# Fitting a nanobody to acetolactate synthase

The starting design is a 113-residue nanobody that uses both its binding loops and its framework to rest against acetolactate synthase from Rhodobacterales, possibly a single domain of it.

Target: MVPVPSGQHVELTEVLLDDTPGETWARFRFVAPQIARDGGDISYETAIADMDALCRGLILPYLEEYDLDPRRIVISLSDRDVPFGAADPDATQFFEAYRPNAADCIWEEF

Starting binder: DVQLVESGGGLVQPGGSLRLSCAASESLSSSDAMAWYRQGPGEQRELVAVINYYGRTKYADSVKGRFTISRDNAKNMVYLLMSNLRPEDTAVYYCNRFEGGPWGQGTQVTVSS

Structure prediction before any mutation:
């Protein structure tokens, strides 16, 4: 369980290094059941603050510990476990991207 | 896995316009973010634009103000409207889910006199 500002339950399920976009993207994939459209109470706007906190508090230390230097961090939250590359039309997923900068996560306009 | 098919590319003069289309082989979840990328001659692939299910968009600085990404959720389609095209926009254009997955063949855009 990883603490976030909203207090929702968030669990890291997978970390992927993906070079296919033309640079190395580190994809941190989380399950967060409370973002579900049906029965959940965490909106995208609330989750933005949670994803910012995950980037700074979990992901930057992770990159340092494993000596990883991606050009972009991509955070995904999913209300259920969806395999990478798969589609689940019933799932709720939120995504944000950041550029890592030493001790900060710089939100990208993309 | 979801297959994505890009179309709408072609040869166009500088200053011209094109609309690219991206069709998915299967229905996507309503929360999926979609993106367009491009790869120019001798270059690495680069992210051009992103749109989430609710219509929020992001653009690379090089295309901001000239390109518009859009989506039609009922048709499971994503579009890239390219205006005021320049020779440096010449590339193979790809769409993909922002979360990742298999790449399609892309569609060639060539901007030349």
């Amino acid at each position: 369980m990883v603490p976030v500002p909203s207090g929702q339950h968030v669990e890291l399920t997978e970390v992927l290094l993906d070079d296919t976009p033309g640079e190395t993207w580190a994809r941190f994939r989380f399950v967060a059941p409370q973002i579900a459209r049906d029965g959940g109470d965490i909106s995208y706007e609330t989750a933005i603050a949670d994803m910012d906190a995950l980037c700074r508090g979990l992901i930057l230390p992770y990159l340092e510990e494993y000596d990883l230097d991606p050009r972009r961090i991509v955070i995904s939250l999913s209300d259920r476990d969806v395999p990478f590359g798969a589609a689940d039309p019933d799932a709720t997923q939120f995504f944000e991207a950041y550029r890592p900068n030493a001790a900060d996560c710089i939100w990208e306009e993309f | 896995d979801v297959q994505l098919v890009e179309s709408g590319g072609g040869l166009v003069q500088p200053g011209g316009s094109l609309r690219l289309s991206c069709a998915a082989s299967e229905s996507l979840s309503s929360s999926d973010a979609m993106a367009w990328y491009r790869q120019g001659p001798g270059e690495q692939r680069e992210l051009v634009a992103v749109i989430n299910y609710y219509g929020r968009t992001k653009y690379a600085d090089s295309v901001k103000g000239r390109f518009t990404i859009s989506r039609d959720n009922a048709k499971n389609m994503v579009y890239l409207l390219m205006s005021n095209l320049r020779p440096e926009d010449t590339a193979v254009y790809y769409c993909n889910r922002f979360e990742g997955g298999p790449w399609g063949q892309g569609t060639q855009v060539t901007v030349s006199s």

Numbering is sequential along each chain, with no antibody scheme. In the binder's CDR3, Phe98 lies against the target's Trp25, Val74, Phe95 and Ala97. Framework residues Tyr37, Arg45 and Trp103 meet the target's Thr20–Pro21 loop, while CDR2 reaches its tail at Glu108 and Phe110.

All structures and outcomes here come from a model: they are plausible predictions that no experiment has checked. Residues belong to the binder unless marked as the target's.

## 1. What does R56W+G101D do?

Arg56 in CDR2 grazes the target's Trp107, and Gly101 in CDR3 skims its Phe84 and Gly85. The predicted effect is negative. Trp56 finds the target's Tyr44 and Ile48, but Asp101 adds little, and Glu99 loses its backbone hydrogen bond to the target's Arg27. A disturbed CDR3 may outweigh the new packing.

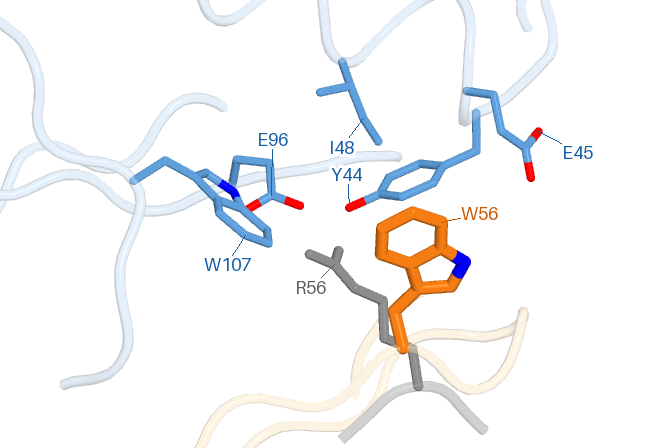
R56W near the target's Tyr44, Ile48 and Trp107, with the old side chain gray, the new one orange and target residues blue. Only one of the repeated predictions is pictured each time, with dashes for its possible hydrogen bonds; the text goes by what most predictions agree on, which may be fewer bonds.

## 2. How does S29T+F98Y fare?

Ser29 in CDR1 brushes the target's Asp88, Ala91 and Gln93, while Phe98 fills the hydrophobic patch around its Trp25. The predicted effect is neutral, so the starting design stays. Thr29 meets the target's Pro89. Tyr98 gives up the target's Val74 but retains Phe98's other contacts, suggesting that the patch tolerates a hydroxyl on the ring.

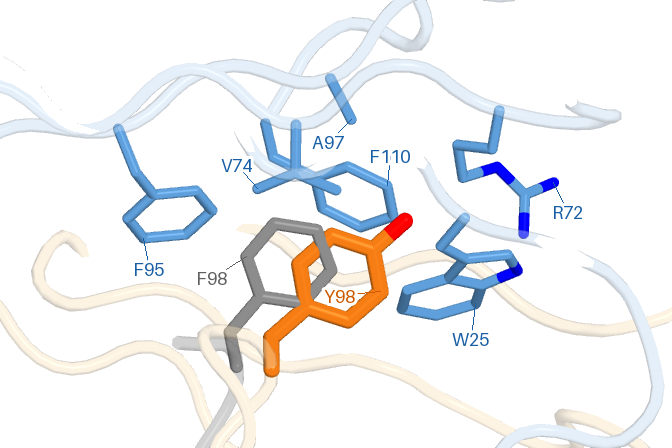
F98Y among the target's Trp25, Val74, Phe95 and Ala97.

## 3. What comes of S29G+K58R?

Ser29 has only glancing contacts. Lys58 in CDR2 bonds to the backbone of the target's Glu108 and rests on its Phe110. The prediction is essentially unchanged. Gly29 stays peripheral, while Arg58 preserves the lysine's contacts, adding the target's Trp107 and a salt bridge to its Glu96. Either long, positive side chain seems to suit this acidic area.

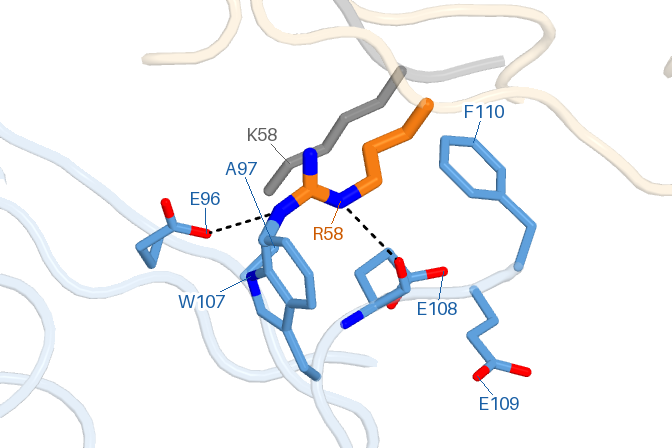
K58R beside the target's Glu96, Trp107, Glu108 and Phe110.

## 4. What about R56Y+R97I?

Arg56 sits lightly by the target's Trp107, and Arg97 in CDR3 hydrogen-bonds to the backbone of its Gly85 and Ala86. Here the predicted effect is negative. Tyr56 reaches the target's Tyr44, but isoleucine's side chain cannot replace the arginine's bonds, and Lys58 lets go of the target's Glu108. Those losses probably exceed the gains, which include a backbone bond from Gly100 to the target's Gly85.

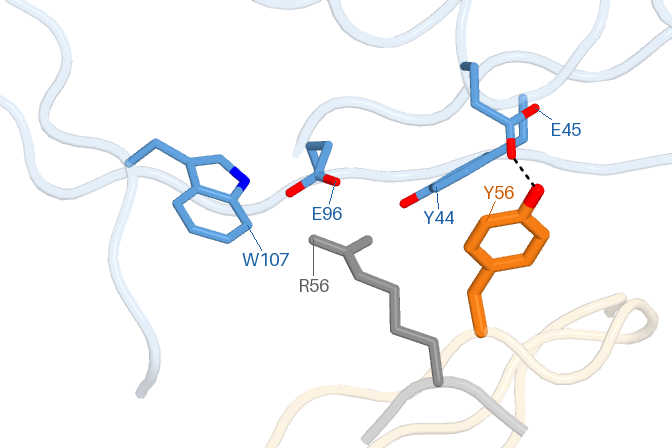
R56Y near the target's Tyr44 and Trp107.

## 5. Where does Y54K+E99K lead?

Tyr54 in CDR2 has no lasting contact. Glu99 leans on the target's Phe95 and bonds through its backbone to the target's Arg27. The pair has a negative predicted effect. Lys54 meets the target's Tyr44, while Lys99 keeps the backbone bond and trades the target's Phe95 for its Ala86. A positive charge so near the target's Arg27 may be unfavorable.

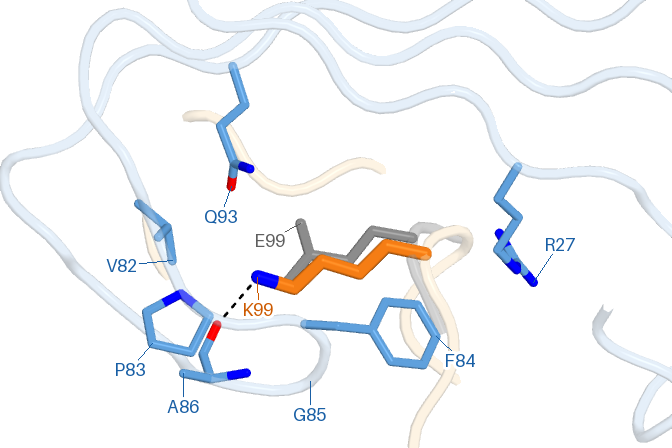
E99K beside the target's Arg27 and Ala86.

## 6. What happens with F98L+E99R?

These CDR3 neighbors both contact the target's Arg27 and Phe95, with Phe98 also covering its Trp25. The predicted effect is strongly negative. The model cannot place this variant reliably, so its contacts are unknown. Losing the ring, bringing an arginine toward the target's Arg27 and Arg29, or both could be responsible.

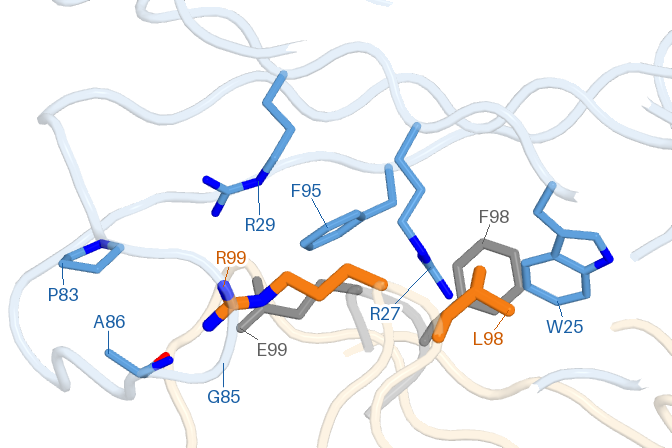
F98L+E99R laid onto the earlier design's pose, near the target's Trp25, Arg27, Arg29 and Phe95.

## 7. What does R97F+G101R bring?

Arg97 bonds to the backbone of the target's Gly85 and Ala86, and Gly101 skims the same loop. The variant comes out negative in the prediction. Phe97 finds no stable partner, while Arg101 takes over the bonds. The handover may shift the binder, since Glu99 and Lys58 lose their bonds to the target's Arg27 and Glu108, respectively.

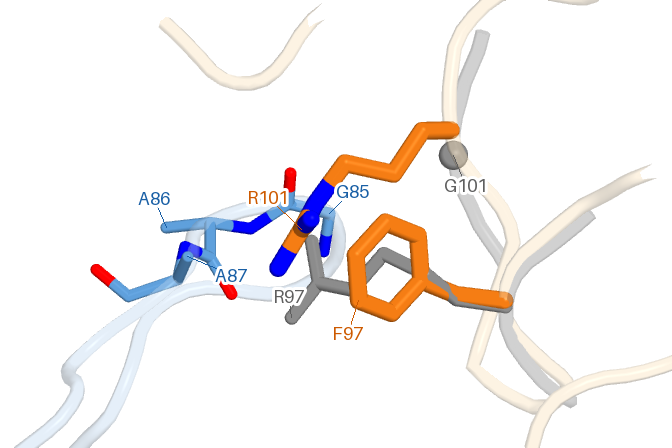
R97F+G101R by the target's Gly85, Ala86 and Ala87.

## 8. How does A33G+G100Q turn out?

Ala33 in CDR1 just reaches the target's Phe95, and Gly100 in CDR3 lies lightly against its Arg27, Phe84 and Gly85. Together the changes have a negative predicted effect. Gly33 contributes little. Gln100 bonds to the target's Thr20, apparently displacing Trp103's bond, and the hydrogen bonds from Lys58 and Glu99 also disappear. There may be little room for a side chain at 100.

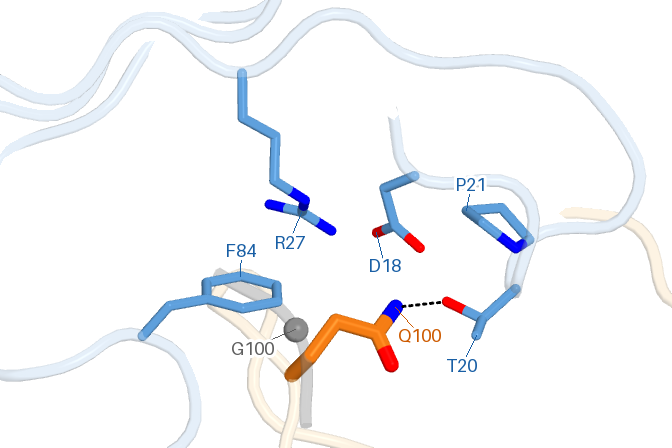
G100Q near the target's Thr20, Arg27 and Phe84.

## 9. What follows from S31N+F98Y?

Ser31 in CDR1 bonds to the backbone of the target's Gln93, and Phe98 occupies the patch at its Trp25. The predicted effect is neutral, leaving the starting design as the running best. Asn31 exchanges that bond for contact with the target's Phe94, and Tyr98 again holds most of the patch. The serine's bond appears dispensable.

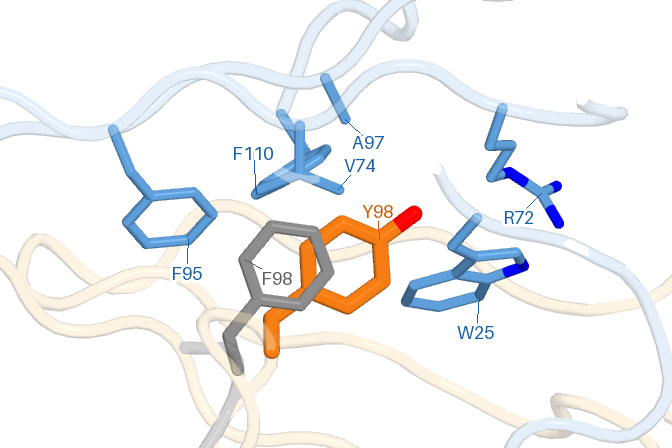
F98Y with the target's Trp25, Phe95, Ala97 and Phe110.

## 10. What does S31Y+N52W do?

Ser31 bonds to the target's Gln93, whereas Asn52 in CDR2 has no consistent partner. The predicted effect is positive, and this variant becomes the running best. Tyr31 makes no firm contact here, but Trp52 bonds to the backbone of the target's Phe95, and Lys58 moves its bond from the target's Glu108 to Trp107. The larger side chains may reseat the loops, though their contributions cannot be separated.

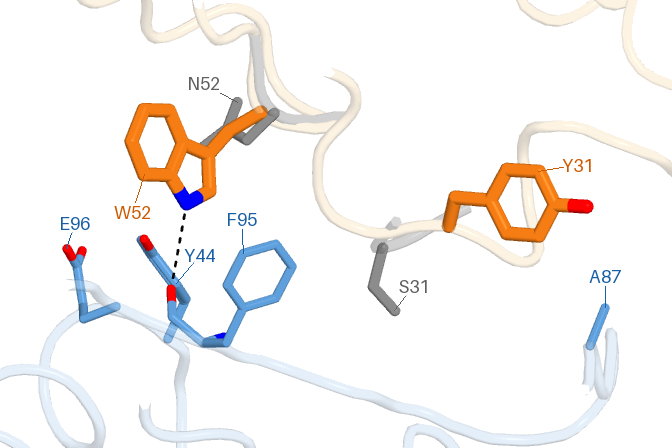
S31Y+N52W near the target's Tyr44, Phe95 and Glu96, with the old binder laid onto the new pose.

## 11. How does K58Y+G100N fare?

Lys58 now bonds to the backbone of the target's Trp107 and rests on its Phe110, while Gly100 grazes its Arg27 and Phe84. A large negative effect is predicted. Tyr58 turns to the target's Arg72 and Glu108, Asn100 adds little, and Val50 and Ala60 both leave the target's Phe110. The acidic tail probably prefers a positive partner, though replacing the glycine may also cost.

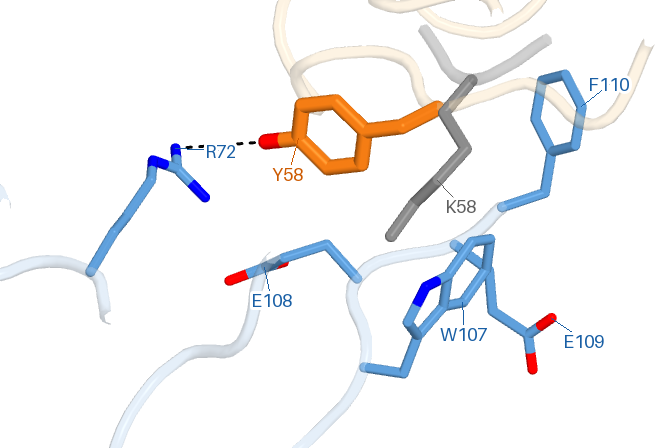
K58Y near the target's Arg72, Trp107, Glu108 and Phe110.

## 12. What about E26Q?

Glu26 in CDR1 is in faint contact with the target's Ala87. The predicted effect is negligible, and the running best stands. Gln26 sits much the same way, so charge seems unimportant at this edge.

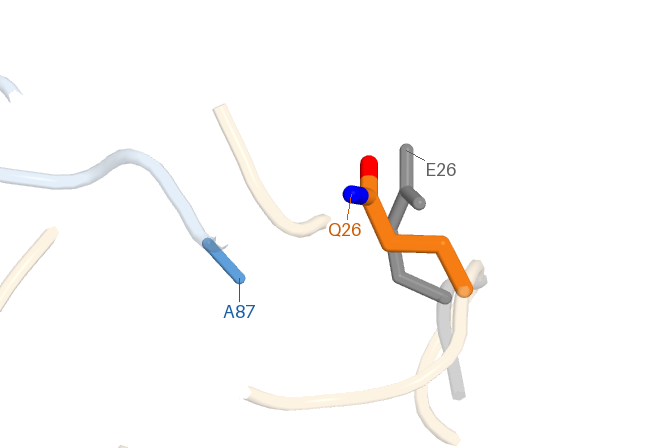
E26Q beside the target's Ala87.

## 13. What comes of S30G+Y59S?

Ser30 in CDR1 brushes the target's Asp88 and Gln93, and Tyr59 in CDR2 skims its Phe110. With a positive predicted effect, both changes join the running best. The new residues remain marginal, while Asp32 gains the target's Phe94 and Val50 loses its Phe110. Glycine might let CDR1 settle differently, but the contacts do not clearly explain the gain.

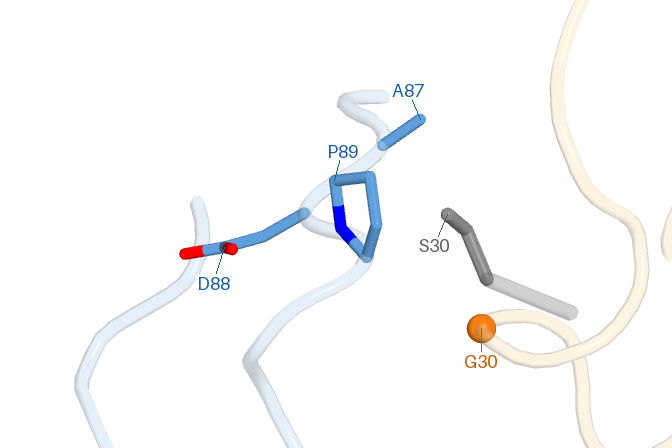
S30G near the target's Ala87, Asp88 and Pro89.

## 14. Where does A33I lead?

Ala33 offers only a methyl group at the edge of the target's Phe95. The predicted effect is positive, and the change is carried forward. Ile33 presses against the target's Glu96. Ser29 and Val2 gain bonds to the backbone of the target's Gln93 and Gly85, respectively, although Asp32 and Leu47 lose some contacts. The branched side chain likely fills space that alanine left open.

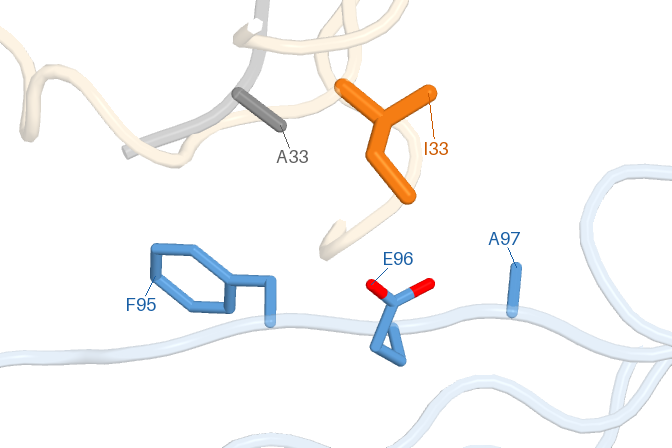
A33I beside the target's Phe95, Glu96 and Ala97.

## 15. What happens with Y31T+W52N?

In the running best, Tyr31 now lies against the target's Tyr44 and Phe94, and Trp52 against its Glu108. The predicted effect is sharply negative. Thr31 and Asn52 bond to the backbone of the target's Gln93 and Phe110, respectively, but Ser29 and Asp32 come away from its Phe95. Small polar groups apparently cannot replace the broad surface of this aromatic pair.

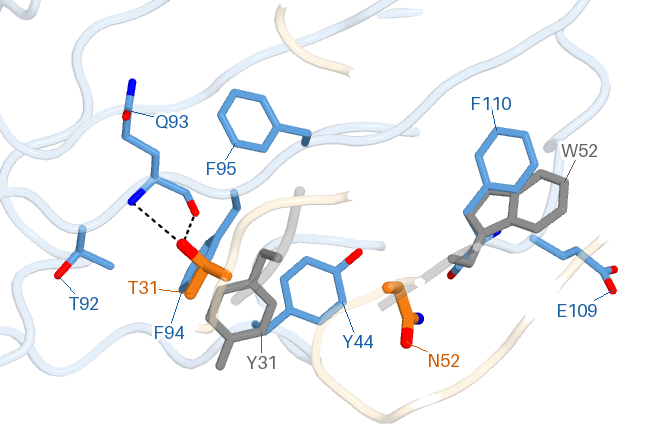
Y31T+W52N near the target's Tyr44, Gln93, Phe94 and Phe110.

## 16. What does V50I+G100F bring?

Val50 in CDR2 rests on the target's Phe110, and Gly100 grazes its Arg27 and Phe84. This pair's predicted effect is negative. Ile50 keeps the valine's contact and Phe100 gains little, while CDR1 rearranges and Tyr53 leaves the target's Tyr44. Added bulk may nudge the binder out of place.

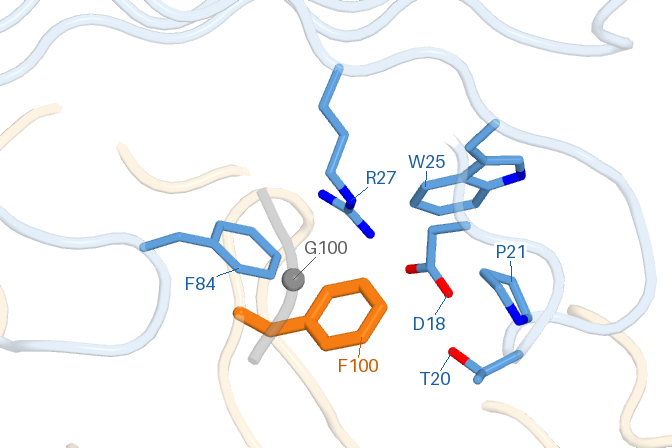
G100F near the target's Trp25, Arg27 and Phe84.

## What this target wants

The best design overall is variant 14, carrying S30G+S31Y+A33I+N52W+Y59S. Its predicted improvement over the start is large, and its interface is modelled with confidence.

Final binder: DVQLVESGGGLVQPGGSLRLSCAASESLSGYDIMAWYRQGPGEQRELVAVIWYYGRTKSADSVKGRFTISRDNAKNMVYLLMSNLRPEDTAVYYCNRFEGGPWGQGTQVTVSS

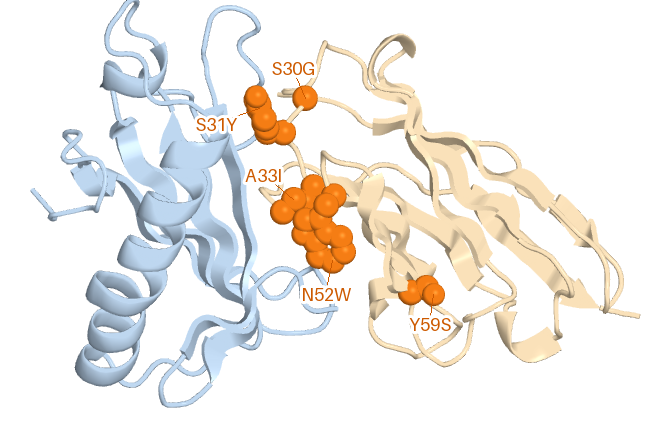
The final complex, with the target pale blue, the binder pale orange and side chains that differ from the start as orange spheres.

The predictions favor an aromatic ring at 98, phenylalanine or tyrosine, against the target's Trp25 and Ala97. Beside it they favor Glu99, which in the final model bonds to the target's Arg27 and forms a salt bridge with its Arg29. Framework residues Tyr37, Arg45 and Trp103 hold the target's Thr20–Pro21 loop.

At the target's acidic tail, the predictions favor positive side chains: Arg56 pairs with its Glu108 and Lys58 with its Glu109, while Leu47, Val50 and Ala60 surround its Phe110. They also favor bulk at 31, 33 and 52. Tyr31 and Trp52 are supported as a pair, as are the smaller Gly30 and Ser59. Only Ile33 shows a benefit in isolation.

The changes to avoid, each tested only alongside another, are a positive charge at 99, a hydrophobic replacement for Arg97, aromatics at 56 or 58, and side chains in place of Gly100 or Gly101. In these predictions, a new contact often fails to help when it unsettles the ones already there.